# Fitting a nanobody to the ribonuclease P protein of Taylorella

How can a binder cover nonpolar surface while satisfying the charges beside it? This site on the ribonuclease P protein component from Taylorella poses that problem. Its loops offer proline, methionine and valine alongside a lysine, and a helix sets isoleucine and threonine among acidic and basic side chains.

Target sequence: MLSNEESSFSKRVRLLNPSEFDQVFKKRMIKRGVFLTLHYSKNDFDYPRLGLVIAKKFFKKAVQRNAIKRILREEFRVRKLQLSSNDYVFRAHKALPPMTLTELKRITKTDVLDLFNRIERNDK

Starting nanobody: QVQLVESGGGLVQAGGSLRLSCAASGFTGPIYLSAWYRQAPGKEREWVAAITSSNGETKYADSVKGRFTISRDNAKNTVYLQMNSLKPEDTAVYYCYVISRGAYWGQGTQVTVSA

Every structure here is modelled and every binding outcome is predicted from it, with nothing measured. Numbering runs sequentially along each chain and follows no antibody scheme. Residues belong to the binder unless marked as the target's. Each round makes replacements in the template, the best design so far, and is judged against it.

## The CDR loops and the target's helix

Round 1. What follows from Ser54→Phe in CDR2 and Ile99→Leu in CDR3?

Prediction: Computed binding goes down sharply. Ser54 hydrogen-bonds to target Glu103, and Ile99 rests against target Val34 and Ile107. The variant has no reliable pose, so the cause is uncertain, though a phenyl ring cannot replace a hydroxyl's hydrogen bond.

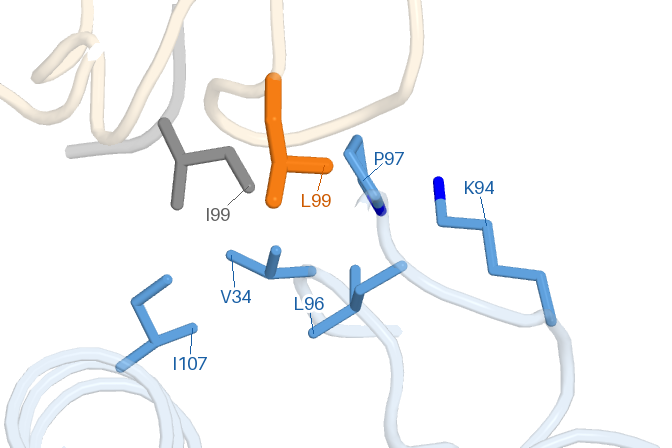
Ile99→Leu near target Val34 and Ile107, with the old side chain gray, the new one orange and target residues blue. Only one of the repeated predictions is pictured each time, with dashes for its possible hydrogen bonds; some don't hold up in repeat predictions, and the text doesn't count them.

Round 2. How do Leu33→Arg in CDR1 and Ser54→Arg fare?

Prediction: The pair scores far below the template. Leu33 lies against target Pro97 and Met99, where a charge may be costly to bury. Arg54 could in principle pair with target Glu103, but the model cannot place this variant with confidence.

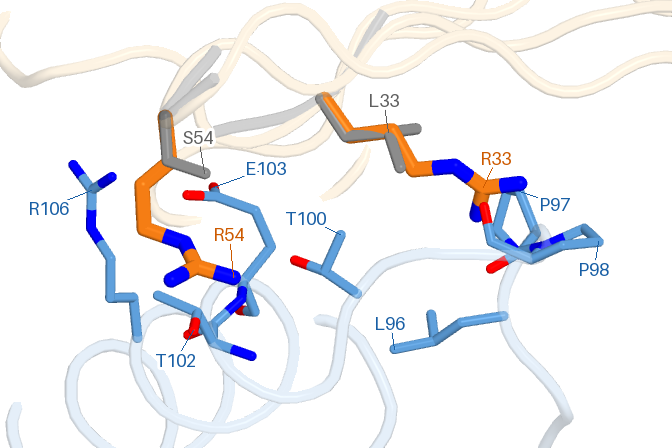
Leu33→Arg and Ser54→Arg, overlaid on the template's pose near target Pro97 and Glu103.

Round 3. What happens in CDR3 with Ile99→Leu and Arg101→Leu?

Prediction: A large predicted loss. In the template, Ile99 meets target Val34 and Ile107, while Arg101 leans on target Thr110. The new contacts are unresolved. Leu99 has now appeared in two losses, suggesting that branching matters here, although neither round isolates it.

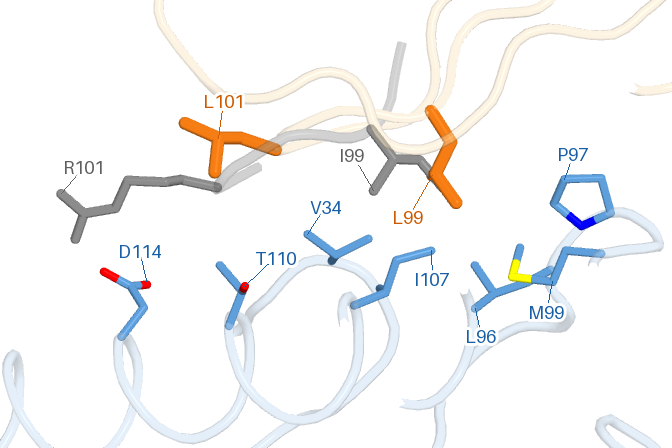
Ile99→Leu and Arg101→Leu beside target Val34, Ile107 and Thr110.

## Around the target's proline loop

Round 4. What do Ala50→Trp and Lys59→Trp do in CDR2?

Prediction: The variant is predicted to bind much more weakly. Ala50 only grazes target Pro97 and Pro98, and Lys59 lies against the latter. Tryptophan often stacks well on proline, but no dependable pose emerges, perhaps because two large rings crowd the loop.

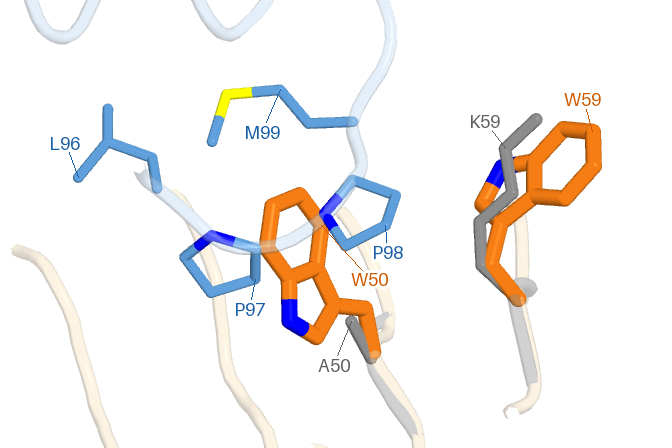
Ala50→Trp and Lys59→Trp, overlaid on the template's pose near target Pro97 and Pro98.

Round 5. What is the effect of Tyr32→Ala in CDR1 and Ala103→Gly in CDR3?

Prediction: Computed binding goes down steeply. Tyr32 covers target Arg106, Ile107 and Thr110 and hydrogen-bonds to that threonine, while Ala103 touches target Val34. Both replacements remove contacting atoms, a plausible cause, although the variant's placement is uncertain.

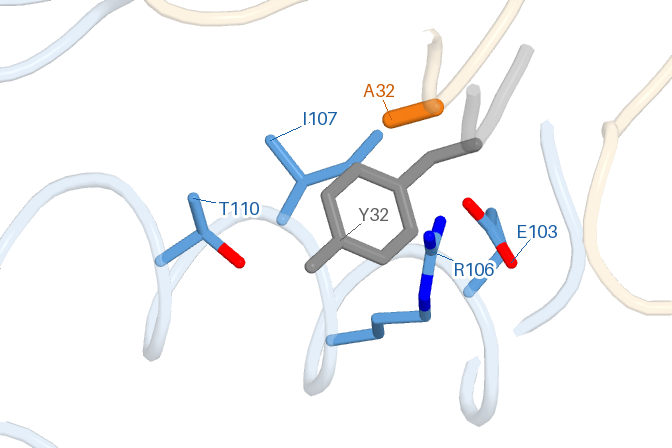
Tyr32→Ala beside target Arg106, Ile107 and Thr110.

Round 6. How does Leu33→Val fare with Thr52→Lys in CDR2?

Prediction: A large predicted loss. Leu33 contacts target Pro97 and Met99, and Thr52 contacts target Met99 and Glu103. With no trustworthy pose, one can only suppose that valine falls short of the loop or that lysine's charge suits the methionine poorly.

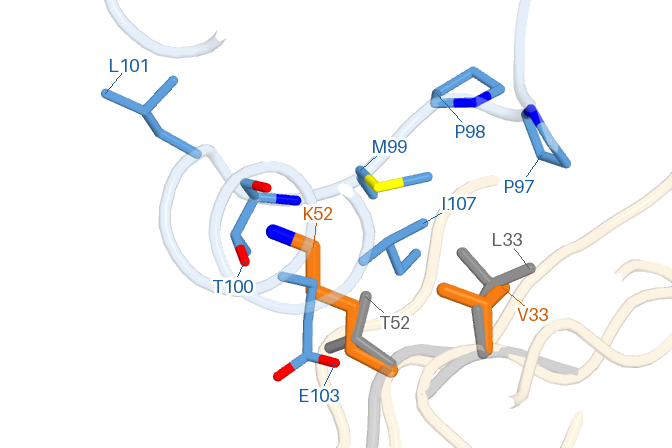
Leu33→Val and Thr52→Lys, overlaid on the template's pose near target Pro97, Met99 and Glu103.

Round 7. What follows from Thr52→Leu and Ala103→Asp?

Prediction: Computed binding goes up sharply. Leu52 keeps threonine's contacts with target Met99 and Glu103 while offering more nonpolar surface. Asp103 still touches target Val34 and adds a salt bridge to target Lys94. That charge pair is an attractive explanation, but either replacement may contribute. Both are carried forward in the new template.

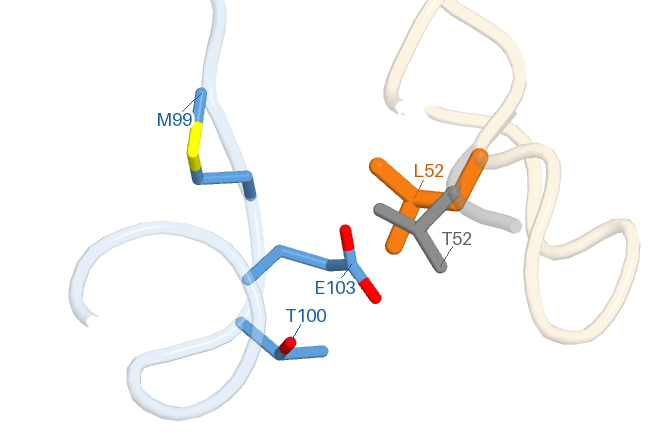
Thr52→Leu beside target Met99, Thr100 and Glu103.

Round 8. What happens with Tyr32→Thr and Asp103→Ala?

Prediction: The variant scores far below the new template. Its pose is uncertain, but alanine cannot keep the salt bridge to target Lys94. Threonine retains a hydroxyl, yet is probably too short to span target Arg106, Ile107 and Thr110 as tyrosine does.

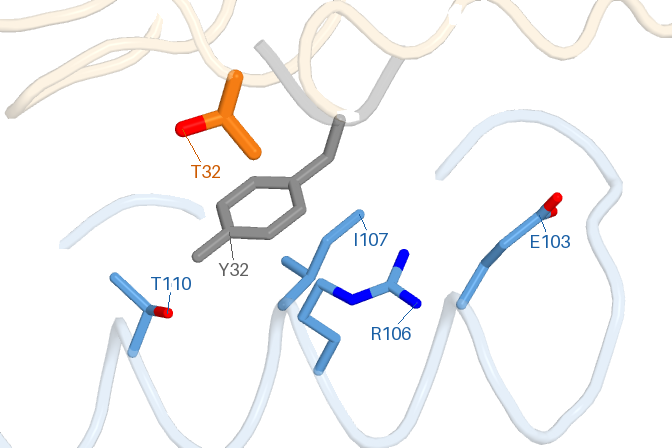
Tyr32→Thr beside target Arg106, Ile107 and Thr110.

Round 9. How does CDR3 respond to Tyr97→His and Ile99→Phe?

Prediction: The design is predicted to bind far more weakly. In this template, Tyr97 hydrogen-bonds to target Lys94 and rests on target Pro97, while Ile99 meets target Val34 and Ile107. Histidine may lack the reach and phenylalanine may be too broad, but there is no reliable pose to check either idea.

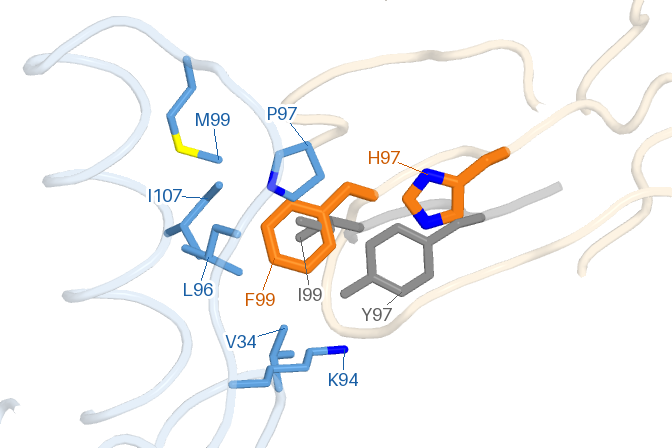
Tyr97→His and Ile99→Phe among target Val34, Lys94, Pro97 and Ile107.

Round 10. What comes of Ala35→Ile in CDR1 with Leu52→Arg?

Prediction: A large predicted loss. Ala35 just brushes target Pro97, and Leu52 lies against target Met99 and Glu103. The variant cannot be placed reliably. Isoleucine may crowd the proline, and arginine, like lysine earlier, may be a poor neighbor for the methionine.

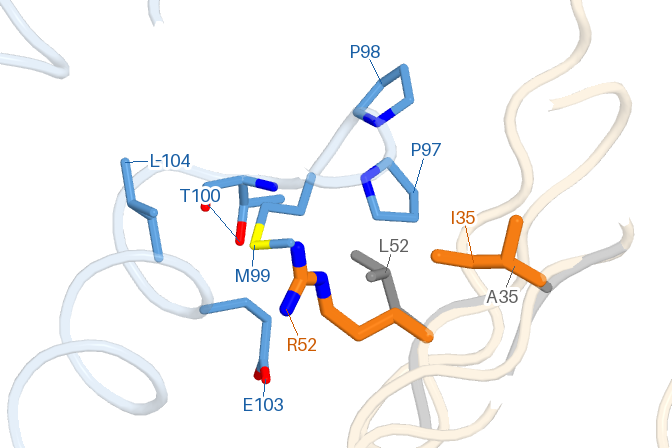
Ala35→Ile and Leu52→Arg, overlaid on the template's pose near target Pro97, Met99 and Glu103.

## The helix face and its borders

Round 11. What do Ser54→Asn and, in CDR3, Ser100→Tyr do?

Prediction: Computed binding goes down by a wide margin. Asn54 hydrogen-bonds to target Glu103 as serine does, and Tyr100, like Ser100, only skims target Thr110. These contacts do not explain the loss.

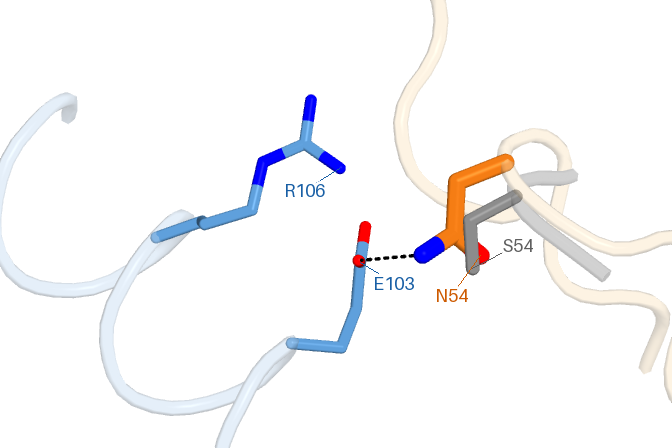
Ser54→Asn beside target Glu103 and Arg106.

Round 12. How does Ser54→Asn fare alongside Tyr32→Trp?

Prediction: This pair scores far below the template. Trp32 keeps target Ile107 but gives up target Arg106 and Thr110, including the hydrogen bond. Asn54 no longer bonds to target Glu103, and both Leu33 and Leu52 lose their packing against target Met99. The spread of changes suggests that the binder shifts on the site.

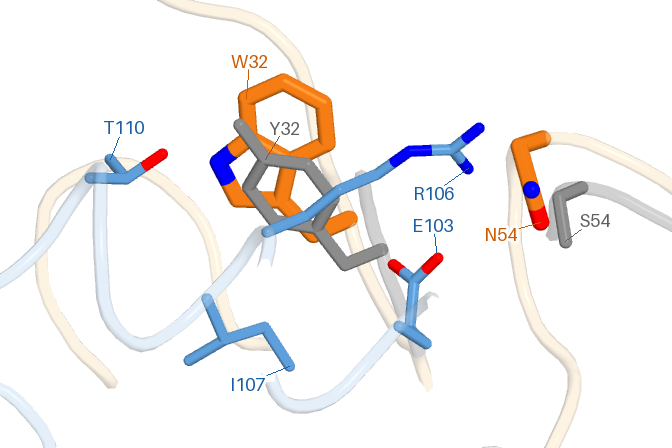
Tyr32→Trp and Ser54→Asn beside target Glu103, Arg106, Ile107 and Thr110.

Round 13. What is the effect of Tyr32→Pro and Ala50→Arg?

Prediction: The variant is predicted to bind much more weakly. Proline lacks the aromatic ring and hydroxyl that Tyr32 presents to the target's helix, and arginine adds bulk and charge near target Pro97 and Pro98. Either could be responsible, and the model settles on no convincing arrangement.

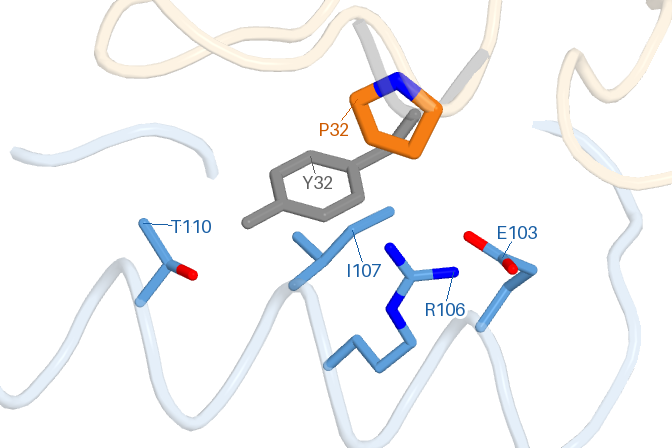
Tyr32→Pro, overlaid on the template's pose near target Arg106, Ile107 and Thr110.

Round 14. What follows from Tyr32→Ile with Glu57→Asp in CDR2?

Prediction: Computed binding goes down, though less steeply than in the preceding round. Ile32 keeps target Arg106 and Ile107 but loses both packing and hydrogen bonding with target Thr110. Asp57 drops a glancing contact with target Thr100, and Leu52 loses target Met99. A nonpolar side chain seems to do only part of tyrosine's job.

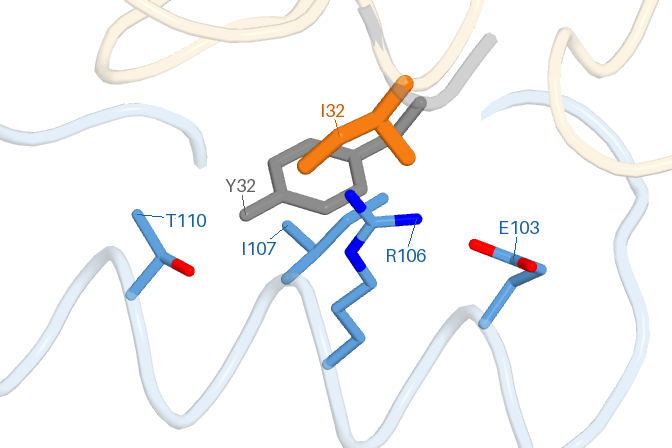
Tyr32→Ile beside target Arg106, Ile107 and Thr110.

Round 15. What happens with Leu52→Thr and Asp103→Ser?

Prediction: A large predicted loss. Thr52 leaves target Glu103 and scarcely reaches target Met99, which Lys59 now contacts. Ser103 loses target Val34 and trades the salt bridge to target Lys94 for a hydrogen bond. A neutral partner may serve that lysine less well, although the poorer packing could matter as much.

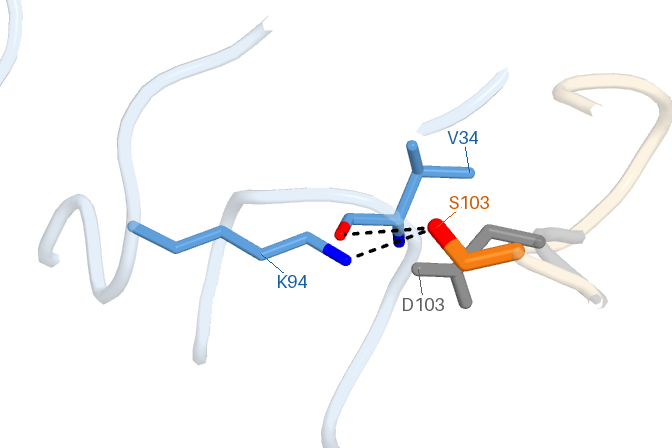
Asp103→Ser beside target Val34 and Lys94.

Round 16. How does CDR1 respond to Tyr32→Ile and Leu33→Asn?

Prediction: The design scores far below the template. Ile32 contacts target Glu103, Arg106 and Ile107 but loses target Thr110. Asn33 keeps target Met99 and hydrogen-bonds to target Glu103 and the backbone of target Pro98, while the backbones of Ser53 and Ser54 also bond to that glutamate.

However, position 33, Tyr37 and Trp47 all lose target Pro97, though Ala35 gains it, and Ile99 loses target Val34. The added hydrogen bonds apparently fail to repay what is lost, perhaps because polar groups must shed water to form them.

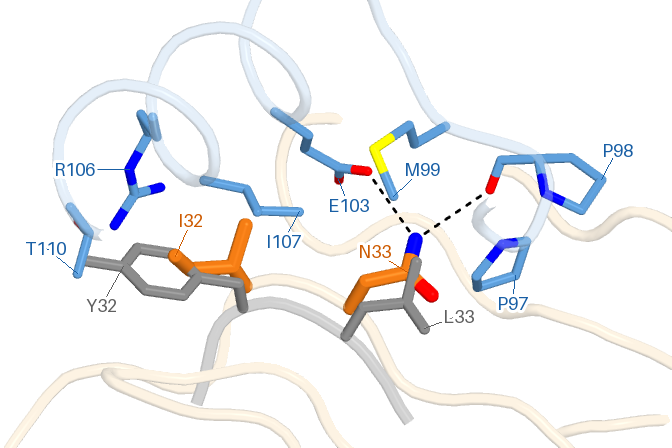
Tyr32→Ile and Leu33→Asn among target Pro97, Pro98, Met99, Glu103 and Ile107.

Round 17. What comes of Gly29→Phe in CDR1 with Leu52→Val?

Prediction: The variant is predicted to bind more tightly. Gly29 has no steady contact, whereas Phe29 rests on target Thr110. Val52 keeps target Glu103 but loses target Met99. Elsewhere, Ser54 gains a hydrogen bond to target Arg106, and Arg101 reaches target Asp114. Wider coverage of the helix plausibly explains the gain, though neither replacement is tested alone. Both enter the template.

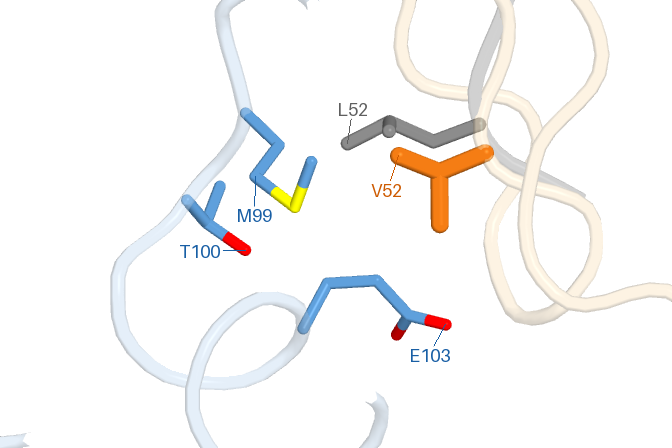
Leu52→Val beside target Met99, Thr100 and Glu103.

Round 18. What do Leu33→Gly and Ser54→Gln do?

Prediction: Computed binding goes down sharply. Glycine removes the side chain covering target Pro97 and Met99, and glutamine may be too long to reproduce serine's hydrogen bonds to target Glu103 and Arg106. The pose is too uncertain to confirm either reason.

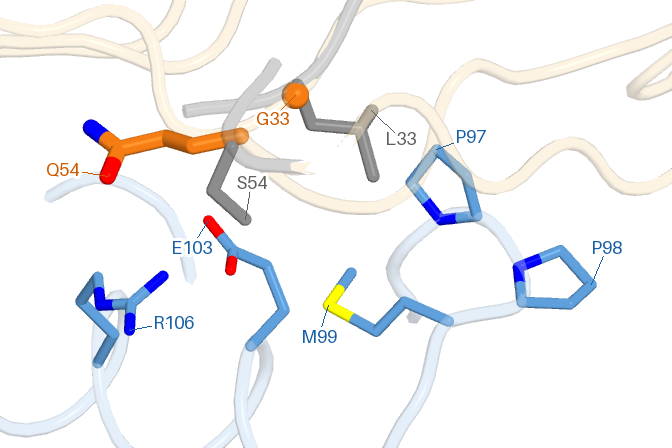
Leu33→Gly and Ser54→Gln, overlaid on the template's pose near target Pro97, Met99, Glu103 and Arg106.

## The whole interface

The best design comes from round 17 and carries Gly29→Phe, Thr52→Val and Ala103→Asp relative to the start. Its computed binding is far above that of the starting nanobody, and its interface is modelled with moderate confidence.

Final nanobody: QVQLVESGGGLVQAGGSLRLSCAASGFTFPIYLSAWYRQAPGKEREWVAAIVSSNGETKYADSVKGRFTISRDNAKNTVYLQMNSLKPEDTAVYYCYVISRGDYWGQGTQVTVSA

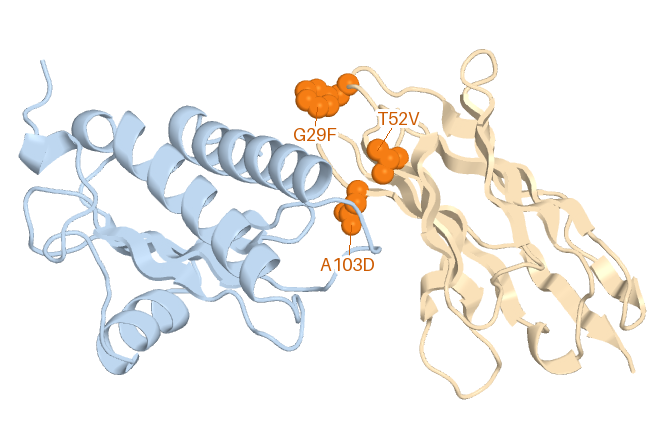
The final complex, with the target pale blue, the binder pale orange and the side chains that differ from the start as orange spheres.

What does this target want from a binder? Because replacements come in pairs, the preferences of single positions remain inferences. Along the helix, the predictions favor Tyr32, which combines broad packing with a hydrogen bond to target Thr110, supported by Phe29 and Arg101. They also favor a small polar Ser54 beside target Glu103 and Arg106, and an aliphatic valine or leucine at position 52.

Over the proline loop, they favor nonpolar cover from Leu33, Ala35, Tyr97 and the framework's Tyr37 and Trp47, with Lys59 lying against target Pro98. Branched Ile99 spans target Val34 and Ile107, and acidic Asp103 pairs with target Lys94.

The predictions disfavor designs that replace Tyr32, shorten Leu33 or make it polar, enlarge Ala50 or Ser54, reshape Ile99, put a positive charge at position 52, or remove the charge of Asp103. Overall, they favor keeping the nonpolar core and adding contacts at its edges.